Side-chain changes at a nanobody interface with a ComEA family protein

The target, a ComEA family DNA-binding protein from Mycobacteriales, has the sequence: DDGEQIGVGLAPVPGQPPVLGSSVAAGSTPAPKPPPGPGAAKAKPKTGDAVDLNTATVQELDALPGVGPVTAAAIVAWRQTNGRFTSVDQLADVEGIGPARLEKLRALVRV

The starting binder, a nanobody (VHH), has the sequence: QVQLQESGGGLVQAGGSLRLSCAASGNIDRIFRAGWYRQAPGKERELVAGIGSYGTTKYADSVKGRFTISRDNAKNTVYLQMNSLKPEDTAVYYCAVTPNGGSYSPGEFQYWGQGTQVTVSS

Folding the sequences together gives this model.
């Protein structure tokens, strides 16, 4: 409606910056967007590219399928409390991870 | 089907100890998570302690330092050691297990014991 109706509506269309009064250089950007691929199956990383449970950040863990920010934080909290993961199976004790999710994660993580 | 047999409840003086046991029998593949819940009259059932497949434990704040949950996978049995008991620990205690639940929400538990009364007198 009014006030903050749009939030911070002063920005022009992002990525459309040609004419540049007091600010943006004439950085044009190419048209950018890959369309959101509908269900394009991305190859998951192979075992060598798997996410390391003992060094991964919450952000890296959050990117795993079925792992949101709460579960990612729980994985990090588990290793802080219990030391390091010595087996992928120990994800079973992390709240938010049941057996079905553990099986889906096995190919995507390592210790 | 799976049945849970609870034992170890009873009457005890404040400051005393009890050990609850919960033996699972029947056609159960495994205990993926187990917990002890309690319910006092007029109150909601609350998680007291939980334990995962690899021994990670969780405790209600009101019992930390006094209660210890453990499990013996060879016997499909879960234990709750209750020390330094207080009158406010008086409740019916329920064992719950799940072969597949990922959390300690009560809806994640497929099997429940009938409950055992614990009464702590002052």
């Amino acid at each position: 409606d009014d006030g903050e109706q749009i939030g911070v509506g002063l920005a022009p269309v992002p990525g459309q910056p040609p004419v540049l009064g007091s600010s943006v250089a004439a950085g044009s950007t190419p048209a950018p967007k890959p369309p959101p691929g509908p269900g394009a199956a991305k190859a998951k990383p192979k075992t060598g590219d798997a996410v390391d449970l003992n060094t991964a950040t919450v952000q890296e863990l959050d990117a795993l399928p079925g792992v949101g920010p709460v579960t990612a934080a729980a994985i990090v909290a588990w290793r802080q409390t219990n030391g390091r993961f010595t087996s992928v199976d120990q994800l079973a004790d992390v709240e938010g991870i049941g057996p079905a999710r553990l099986e889906k994660l096995r190919a995507l993580v390592r210790v | 089907q799976v049945q849970l047999q609870e034992s170890g409840g009873g009457l005890v003086q404040a400051g005393g100890s009890l050990r609850l046991s919960c033996a699972a029998s029947g056609n159960i593949d495994r205990i993926f998570r187990a917990g002890w819940y309690r319910q006092a009259p007029g109150k909601e059932r609350e998680l007291v302690a939980g334990i995962g497949s690899y021994g990670t434990t969780k405790y209600a704040d009101s019992v930390k330092g006094r209660f210890t949950i453990s499990r013996d996978n060879a016997k499909n049995t879960v234990y709750l050691q209750m020390n330094s008991l207080k009158p406010e620990d008086t409740a019916v205690y329920y064992c719950a297990v799940t072969p597949n639940g990922g959390s300690y929400s009560p809806g994640e538990f497929q099997y429940w014991g009938q409950g055992t009364q614990v009464t702590v007198s002052s």

Residues are numbered sequentially along each chain, without an antibody numbering scheme. All structures, and all gains, losses and ties in binding, are computed rather than measured.

The site comprises the target's helical residues Trp78, Asp89, Gln90, Ala92, Asp93, Pro99 and Leu102, and a loop from Val94 to Gly98. At the outset, the binder's CDR1 lies against Ala92, Gly98 and Pro99, CDR2 gathers around Asp93, and CDR3 follows Glu95, Gly96 and Pro99. Every substitution is made in the binder, and each variant is compared with the baseline, the best design up to that point.

1. When F32W and G102D are put into the binder, predicted affinity holds, and the baseline stays. In CDR1, Trp32 covers the target's Ala92, Gly98 and Pro99, as Phe32 does. In CDR3, Asp102 keeps glycine's backbone hydrogen bond to the target's Gly96, packs against that residue, and adds a hydrogen bond to the Gly98 backbone and a salt bridge with Arg101. Losses elsewhere may offset these gains: the binder's Tyr54 stops packing on Asp93, Ser103 leaves Glu95, and Tyr104 loses its backbone bond to Glu95.

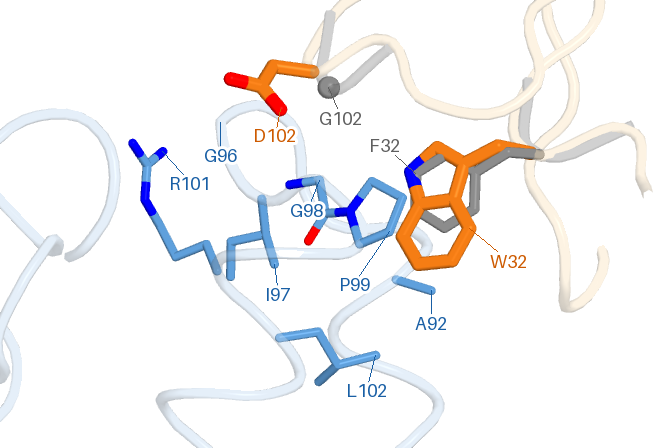
F32W and G102D near the target's Ala92 and Gly96 to Leu102, with old side chains gray, new ones orange and target residues blue. Each close-up shows one of several predicted models, with close polar atoms joined by dashes; the text goes by what most predictions agree on, which may be fewer bonds.

2. T56R with N100L probably leaves the binder binding far less tightly, with no reliable pose. In the baseline, Thr56 of CDR2 hydrogen-bonds to the target's Trp78 and Asp93, while Asn100 of CDR3 rests on Pro99. Arginine may be too long to replace threonine's close-range bonds, although leucine could share the blame.

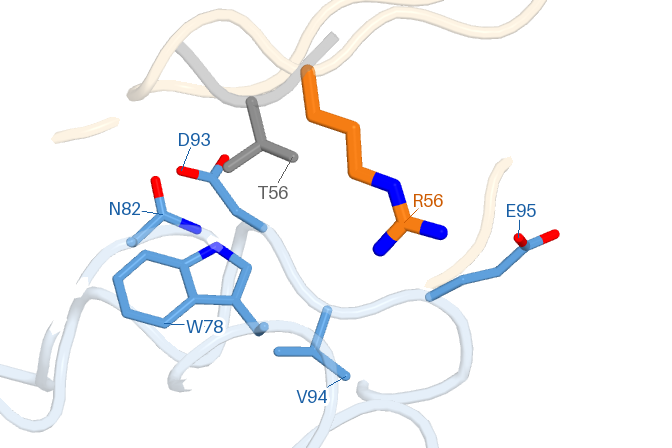
T56R beside the target's Trp78, Asn82 and Asp93 to Glu95.

3. The affinity of the N100D, G102D variant is estimated to be lower than the baseline's. Asp100 retains asparagine's contact with the target's Pro99. Asp102 again engages Gly96 and the Gly98 backbone, but without the Arg101 salt bridge. Two added carboxylates may cost more to desolvate than these contacts repay.

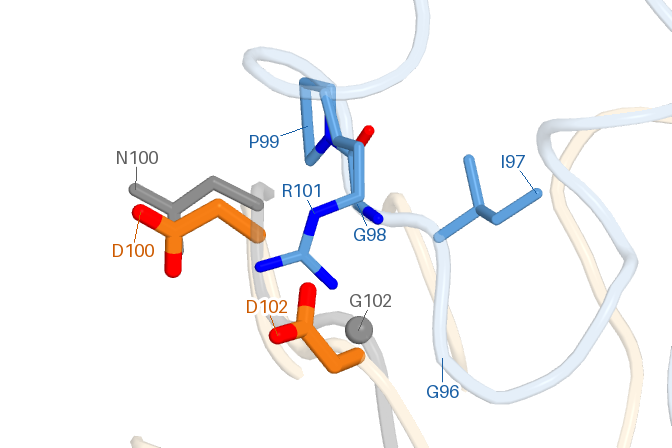
N100D and G102D with the target's Gly96 to Pro99 and Arg101.

4. For F32W with G102A, we would expect stronger binding, and this variant becomes the baseline. Trp32 preserves the phenylalanine's packing and gains a hydrogen bond to the target's Ile97 backbone, plausibly through its indole NH. Ala102 keeps the backbone bond to Gly96 and adds packing on Gly96 and Ile97. The same peripheral contacts are lost as in variant 1, which differs only in having Asp102. Alongside Trp32, a methyl group therefore appears to suit this loop better than a carboxylate.

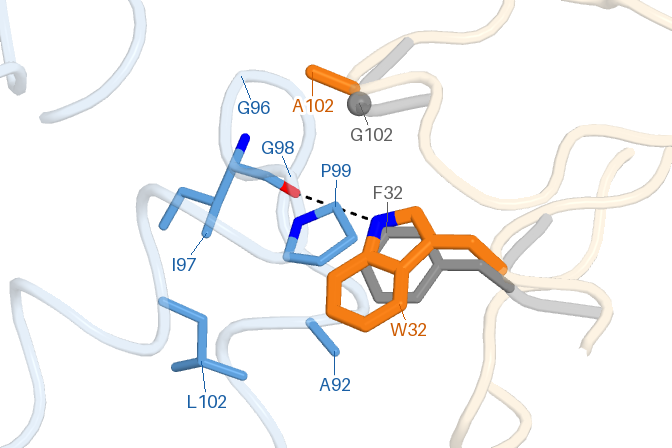
F32W and G102A against the target's Ala92, Gly96 to Pro99 and Leu102.

5. On this prediction, G55S with N100Y would make little difference to binding, so neither is kept. Ser55 in CDR2 makes glycine's backbone hydrogen bond to the target's Asp93, and Tyr100 lies on Pro99 as asparagine does. Neither larger side chain finds a new partner.

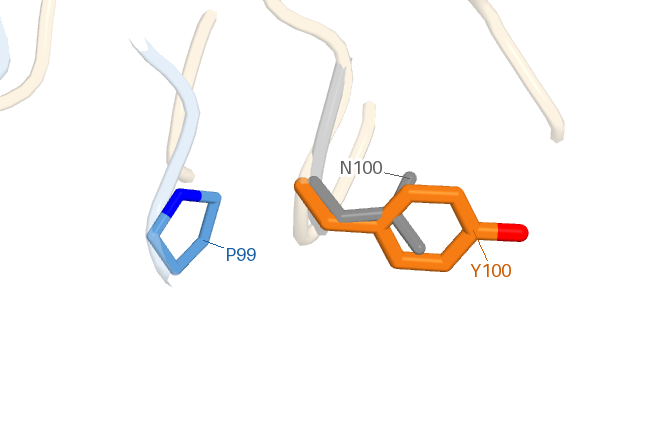
N100Y next to the target's Pro99.

6. Put simply, R33Y with Y54D is predicted to make the binder hold the target far less tightly. No dependable pose emerges. The baseline's Arg33, in CDR1, hydrogen-bonds to the target backbone at Ala92, Val94 and Ile97, an arrangement that a single tyrosine hydroxyl is unlikely to reproduce. Tyr54, in CDR2, packs on Asp89 and Ala92, so aspartate would remove a ring and bring negative charge to an acidic surface.

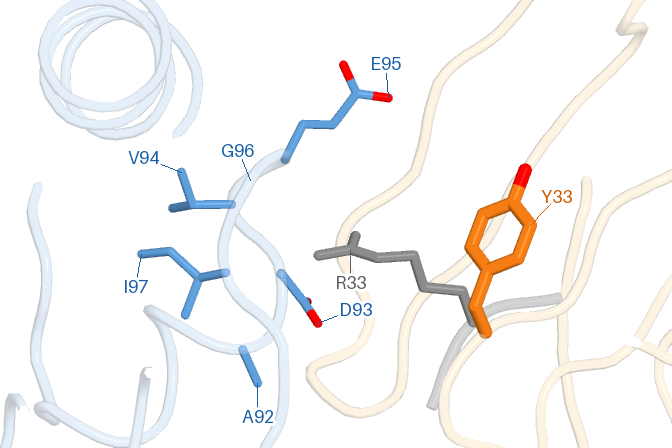
R33Y near the target's Ala92 to Ile97, with the variant laid onto the baseline's pose.

7. When R33K and T56V are introduced, computed affinity falls sharply, and the binder cannot be placed with confidence. Both substitutions look conservative. However, lysine keeps the charge of Arg33 without the branched guanidinium that reaches several target backbone groups, and valine keeps the shape of Thr56 without its hydroxyl beside Trp78 and Asp93. Hydrogen bonding is the likely loss, at either position or both.

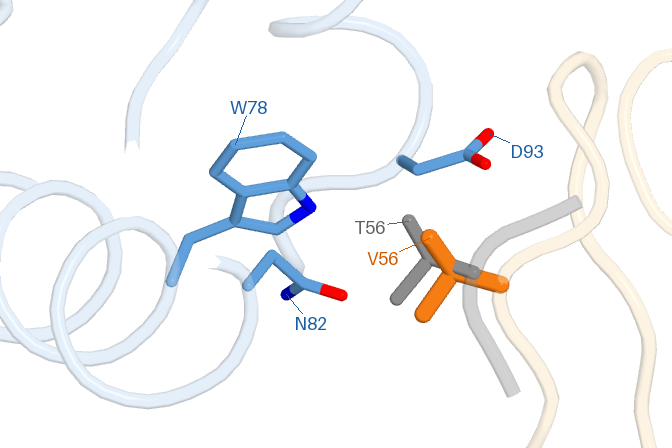
T56V beside the target's Trp78, Asn82 and Asp93.

8. A102L with Y104N probably weakens binding greatly, and leaves no trustworthy pose. The binder's Ala102 sits close against the target's Gly96 and Ile97, where leucine may not fit. Asparagine at CDR3 position 104 also removes the ring that packs on Glu95.

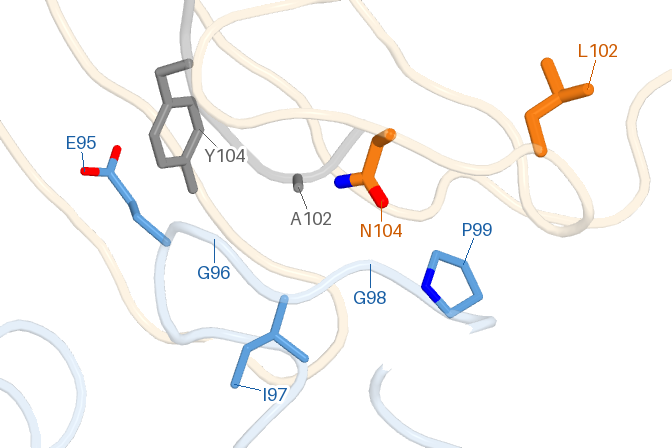
A102L and Y104N along the target's Glu95 to Pro99, with the variant superimposed on the baseline's pose.

9. The R30T, A102S variant is estimated to have lower affinity than the baseline. Arg30 in CDR1 touches the target's Pro99, whereas the shorter threonine makes no persistent contact. Ser102 reproduces alanine's contacts with Gly96 and Ile97, but its hydroxyl gains no bond. Either the lost contact or an unpaired polar group could account for the decline.

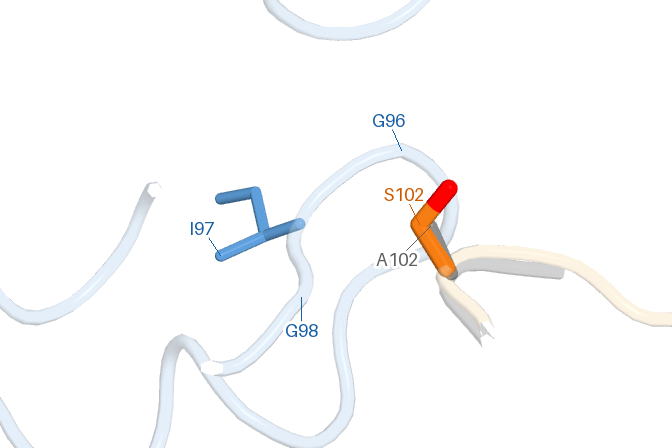
A102S against the target's Gly96, Ile97 and Gly98.

10. For S53F with G55P, both in CDR2, we would expect much weaker binding. Phe53 keeps serine's backbone bond to the target's Asp93 and adds packing on Ala92, while the binder's Tyr54 trades contact with Ala92 for Gln90. Pro55 only grazes Asp93. Proline lacks the backbone NH with which glycine can bond to that residue, making it the likelier cause, though the ring's effect is not isolated.

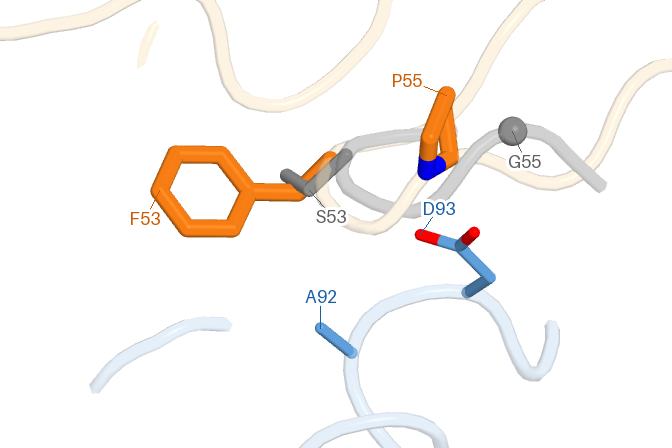
S53F and G55P at the target's Ala92 and Asp93.

11. On this prediction, G52R with S53N would make binding far weaker, with no settled pose. The baseline's Gly52, in CDR2, makes only glancing contact with the target's Asp93, and Ser53 bonds to it through the backbone. Although arginine complements the charge of Asp93, its bulk may push the loop away.

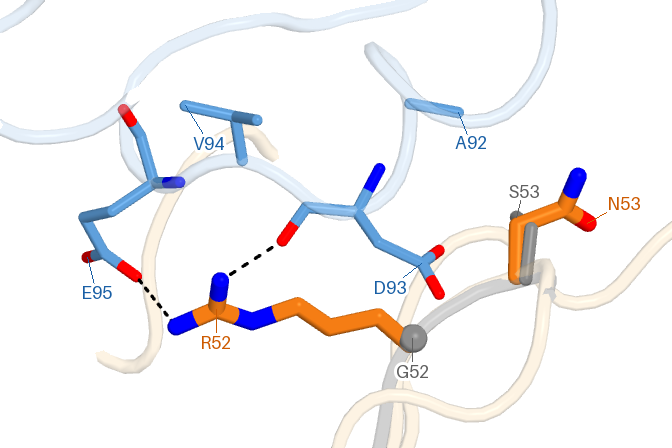
G52R and S53N near the target's Ala92 to Glu95.

12. In short, R30D with T56D is modelled as loosening the binder's grip severely. No reliable complex is obtained. Asp30 replaces the arginine that lies on the target's Pro99, and Asp56 would set a carboxylate beside Asp93, where threonine offers a hydrogen-bond donor. Repulsion is a reasonable inference.

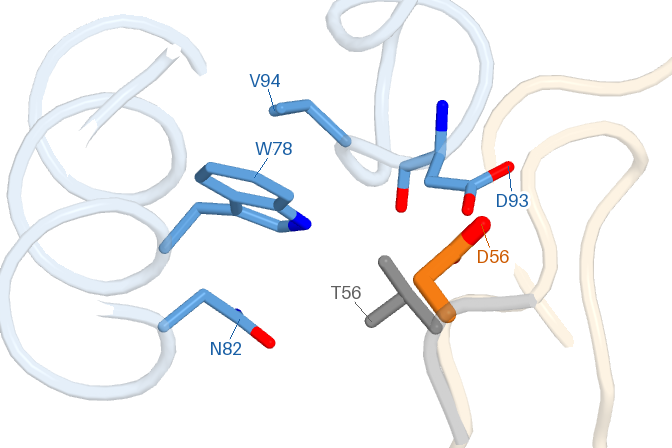
T56D by the target's Trp78, Asn82, Asp93 and Val94, with the variant laid onto the baseline's pose.

13. When R30Y and Y54R enter the binder, predicted affinity drops steeply, and the pose is uncertain. The original side chains pack on the target's Pro99 (Arg30) and on Asp89 and Ala92 (Tyr54). A positive charge near Asp89 does not rescue the pair, which suggests that the flat ring at position 54 may matter more than charge complementarity.

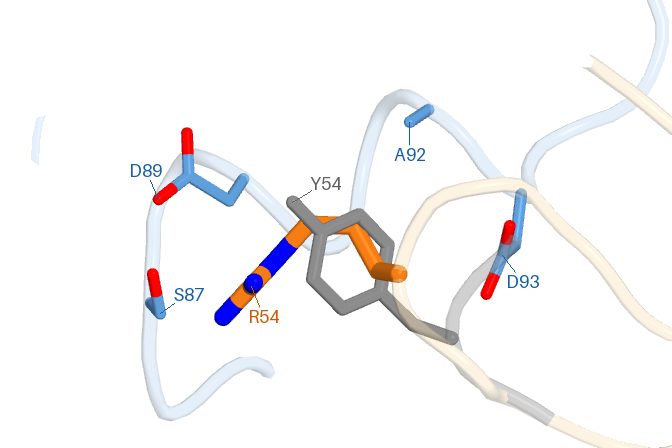
Y54R near the target's Ser87, Asp89, Ala92 and Asp93.

14. S53G with Y54D probably leaves binding much weaker, again without a credible pose. Both original residues bond to the target's Asp93 through their backbones. Glycine may loosen this turn, while aspartate sacrifices the ring and approaches Asp89 and Asp93. Y54D also appears in variant 6, but is never tested alone.

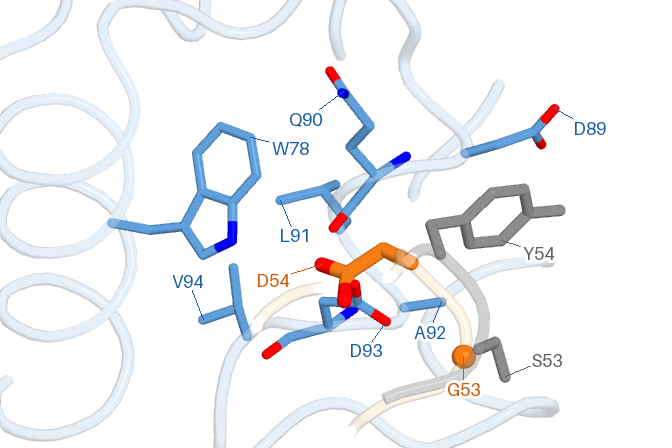
S53G and Y54D beside the target's Trp78 and Asp89 to Val94, with the variant superimposed on the baseline's pose.

15. The affinity of the G52A, S53L variant is estimated to be higher, and it becomes the baseline. Ala52 packs on the target's Asp93, which glycine scarcely reaches. Leu53 keeps the backbone bond to Asp93 and adds packing on Ala92. The binder's Tyr54 regains its packing on Asp93, although Arg30 leaves Pro99. Together, the substitutions seem to fill space around the target's helix while preserving the hydrogen bonds.

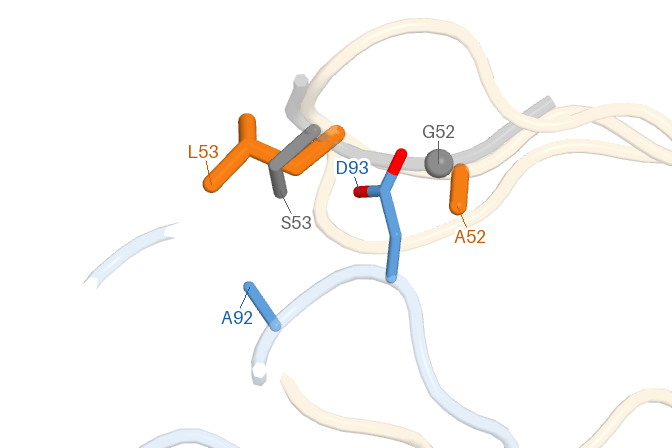
G52A and S53L against the target's Ala92 and Asp93.

16. For W32F with A102D, we would expect weaker binding, so the baseline stands. Phe32 still covers the target's Ala92, Gly98 and Pro99, but loses tryptophan's bond to Ile97 and the contact it now makes with the target's Leu102. Asp102 matches alanine's contacts without gaining a partner for its charge, and the binder's Leu53 loses its packing on Ala92. The result agrees with variants 1 and 4 in favoring alanine, though the smaller ring may also contribute.

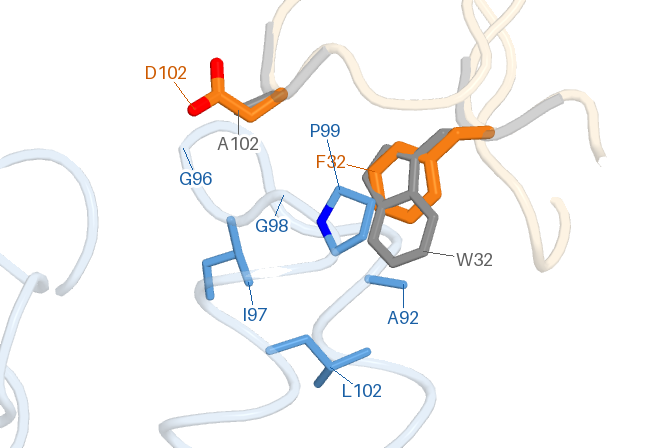
W32F and A102D with the target's Ala92, Gly96 to Pro99 and Leu102.

The best design overall is variant 15, carrying F32W, G52A, S53L and G102A. It is predicted to bind far better than the starting nanobody, with a confidently modelled interface.

Its sequence is: QVQLQESGGGLVQAGGSLRLSCAASGNIDRIWRAGWYRQAPGKERELVAGIALYGTTKYADSVKGRFTISRDNAKNTVYLQMNSLKPEDTAVYYCAVTPNGASYSPGEFQYWGQGTQVTVSS

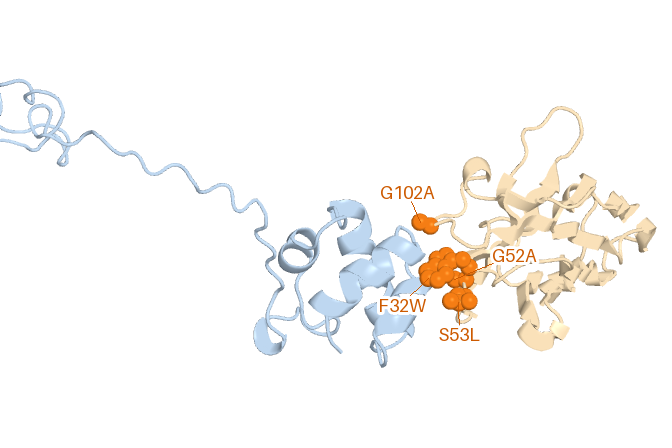
The final complex, with the target pale blue, the binder pale orange and side chains that differ from the start as orange spheres.

The predictions favor a binder that surrounds the target's Asp93 with hydrogen bonds and fits closely along the adjoining loop. In CDR2, this means backbone bonds from positions 53 to 55, a hydroxyl at Thr56, a ring at Tyr54, and the nonpolar pair Ala52 and Leu53. In CDR1, Arg33 binds the target backbone, while Trp32 covers the patch around Pro99 and bonds to Ile97. In CDR3, small, uncharged Ala102 suits Gly96 and Ile97. The binder's Tyr104 packs on Glu95, and Lys58, never varied, forms a salt bridge with it.

The predictions disfavor proline at position 55, charged residues at 52, 54 or 56, replacement of Arg33, and bulk or charge at 102. Because substitutions always come in pairs, these preferences remain inferences about each position.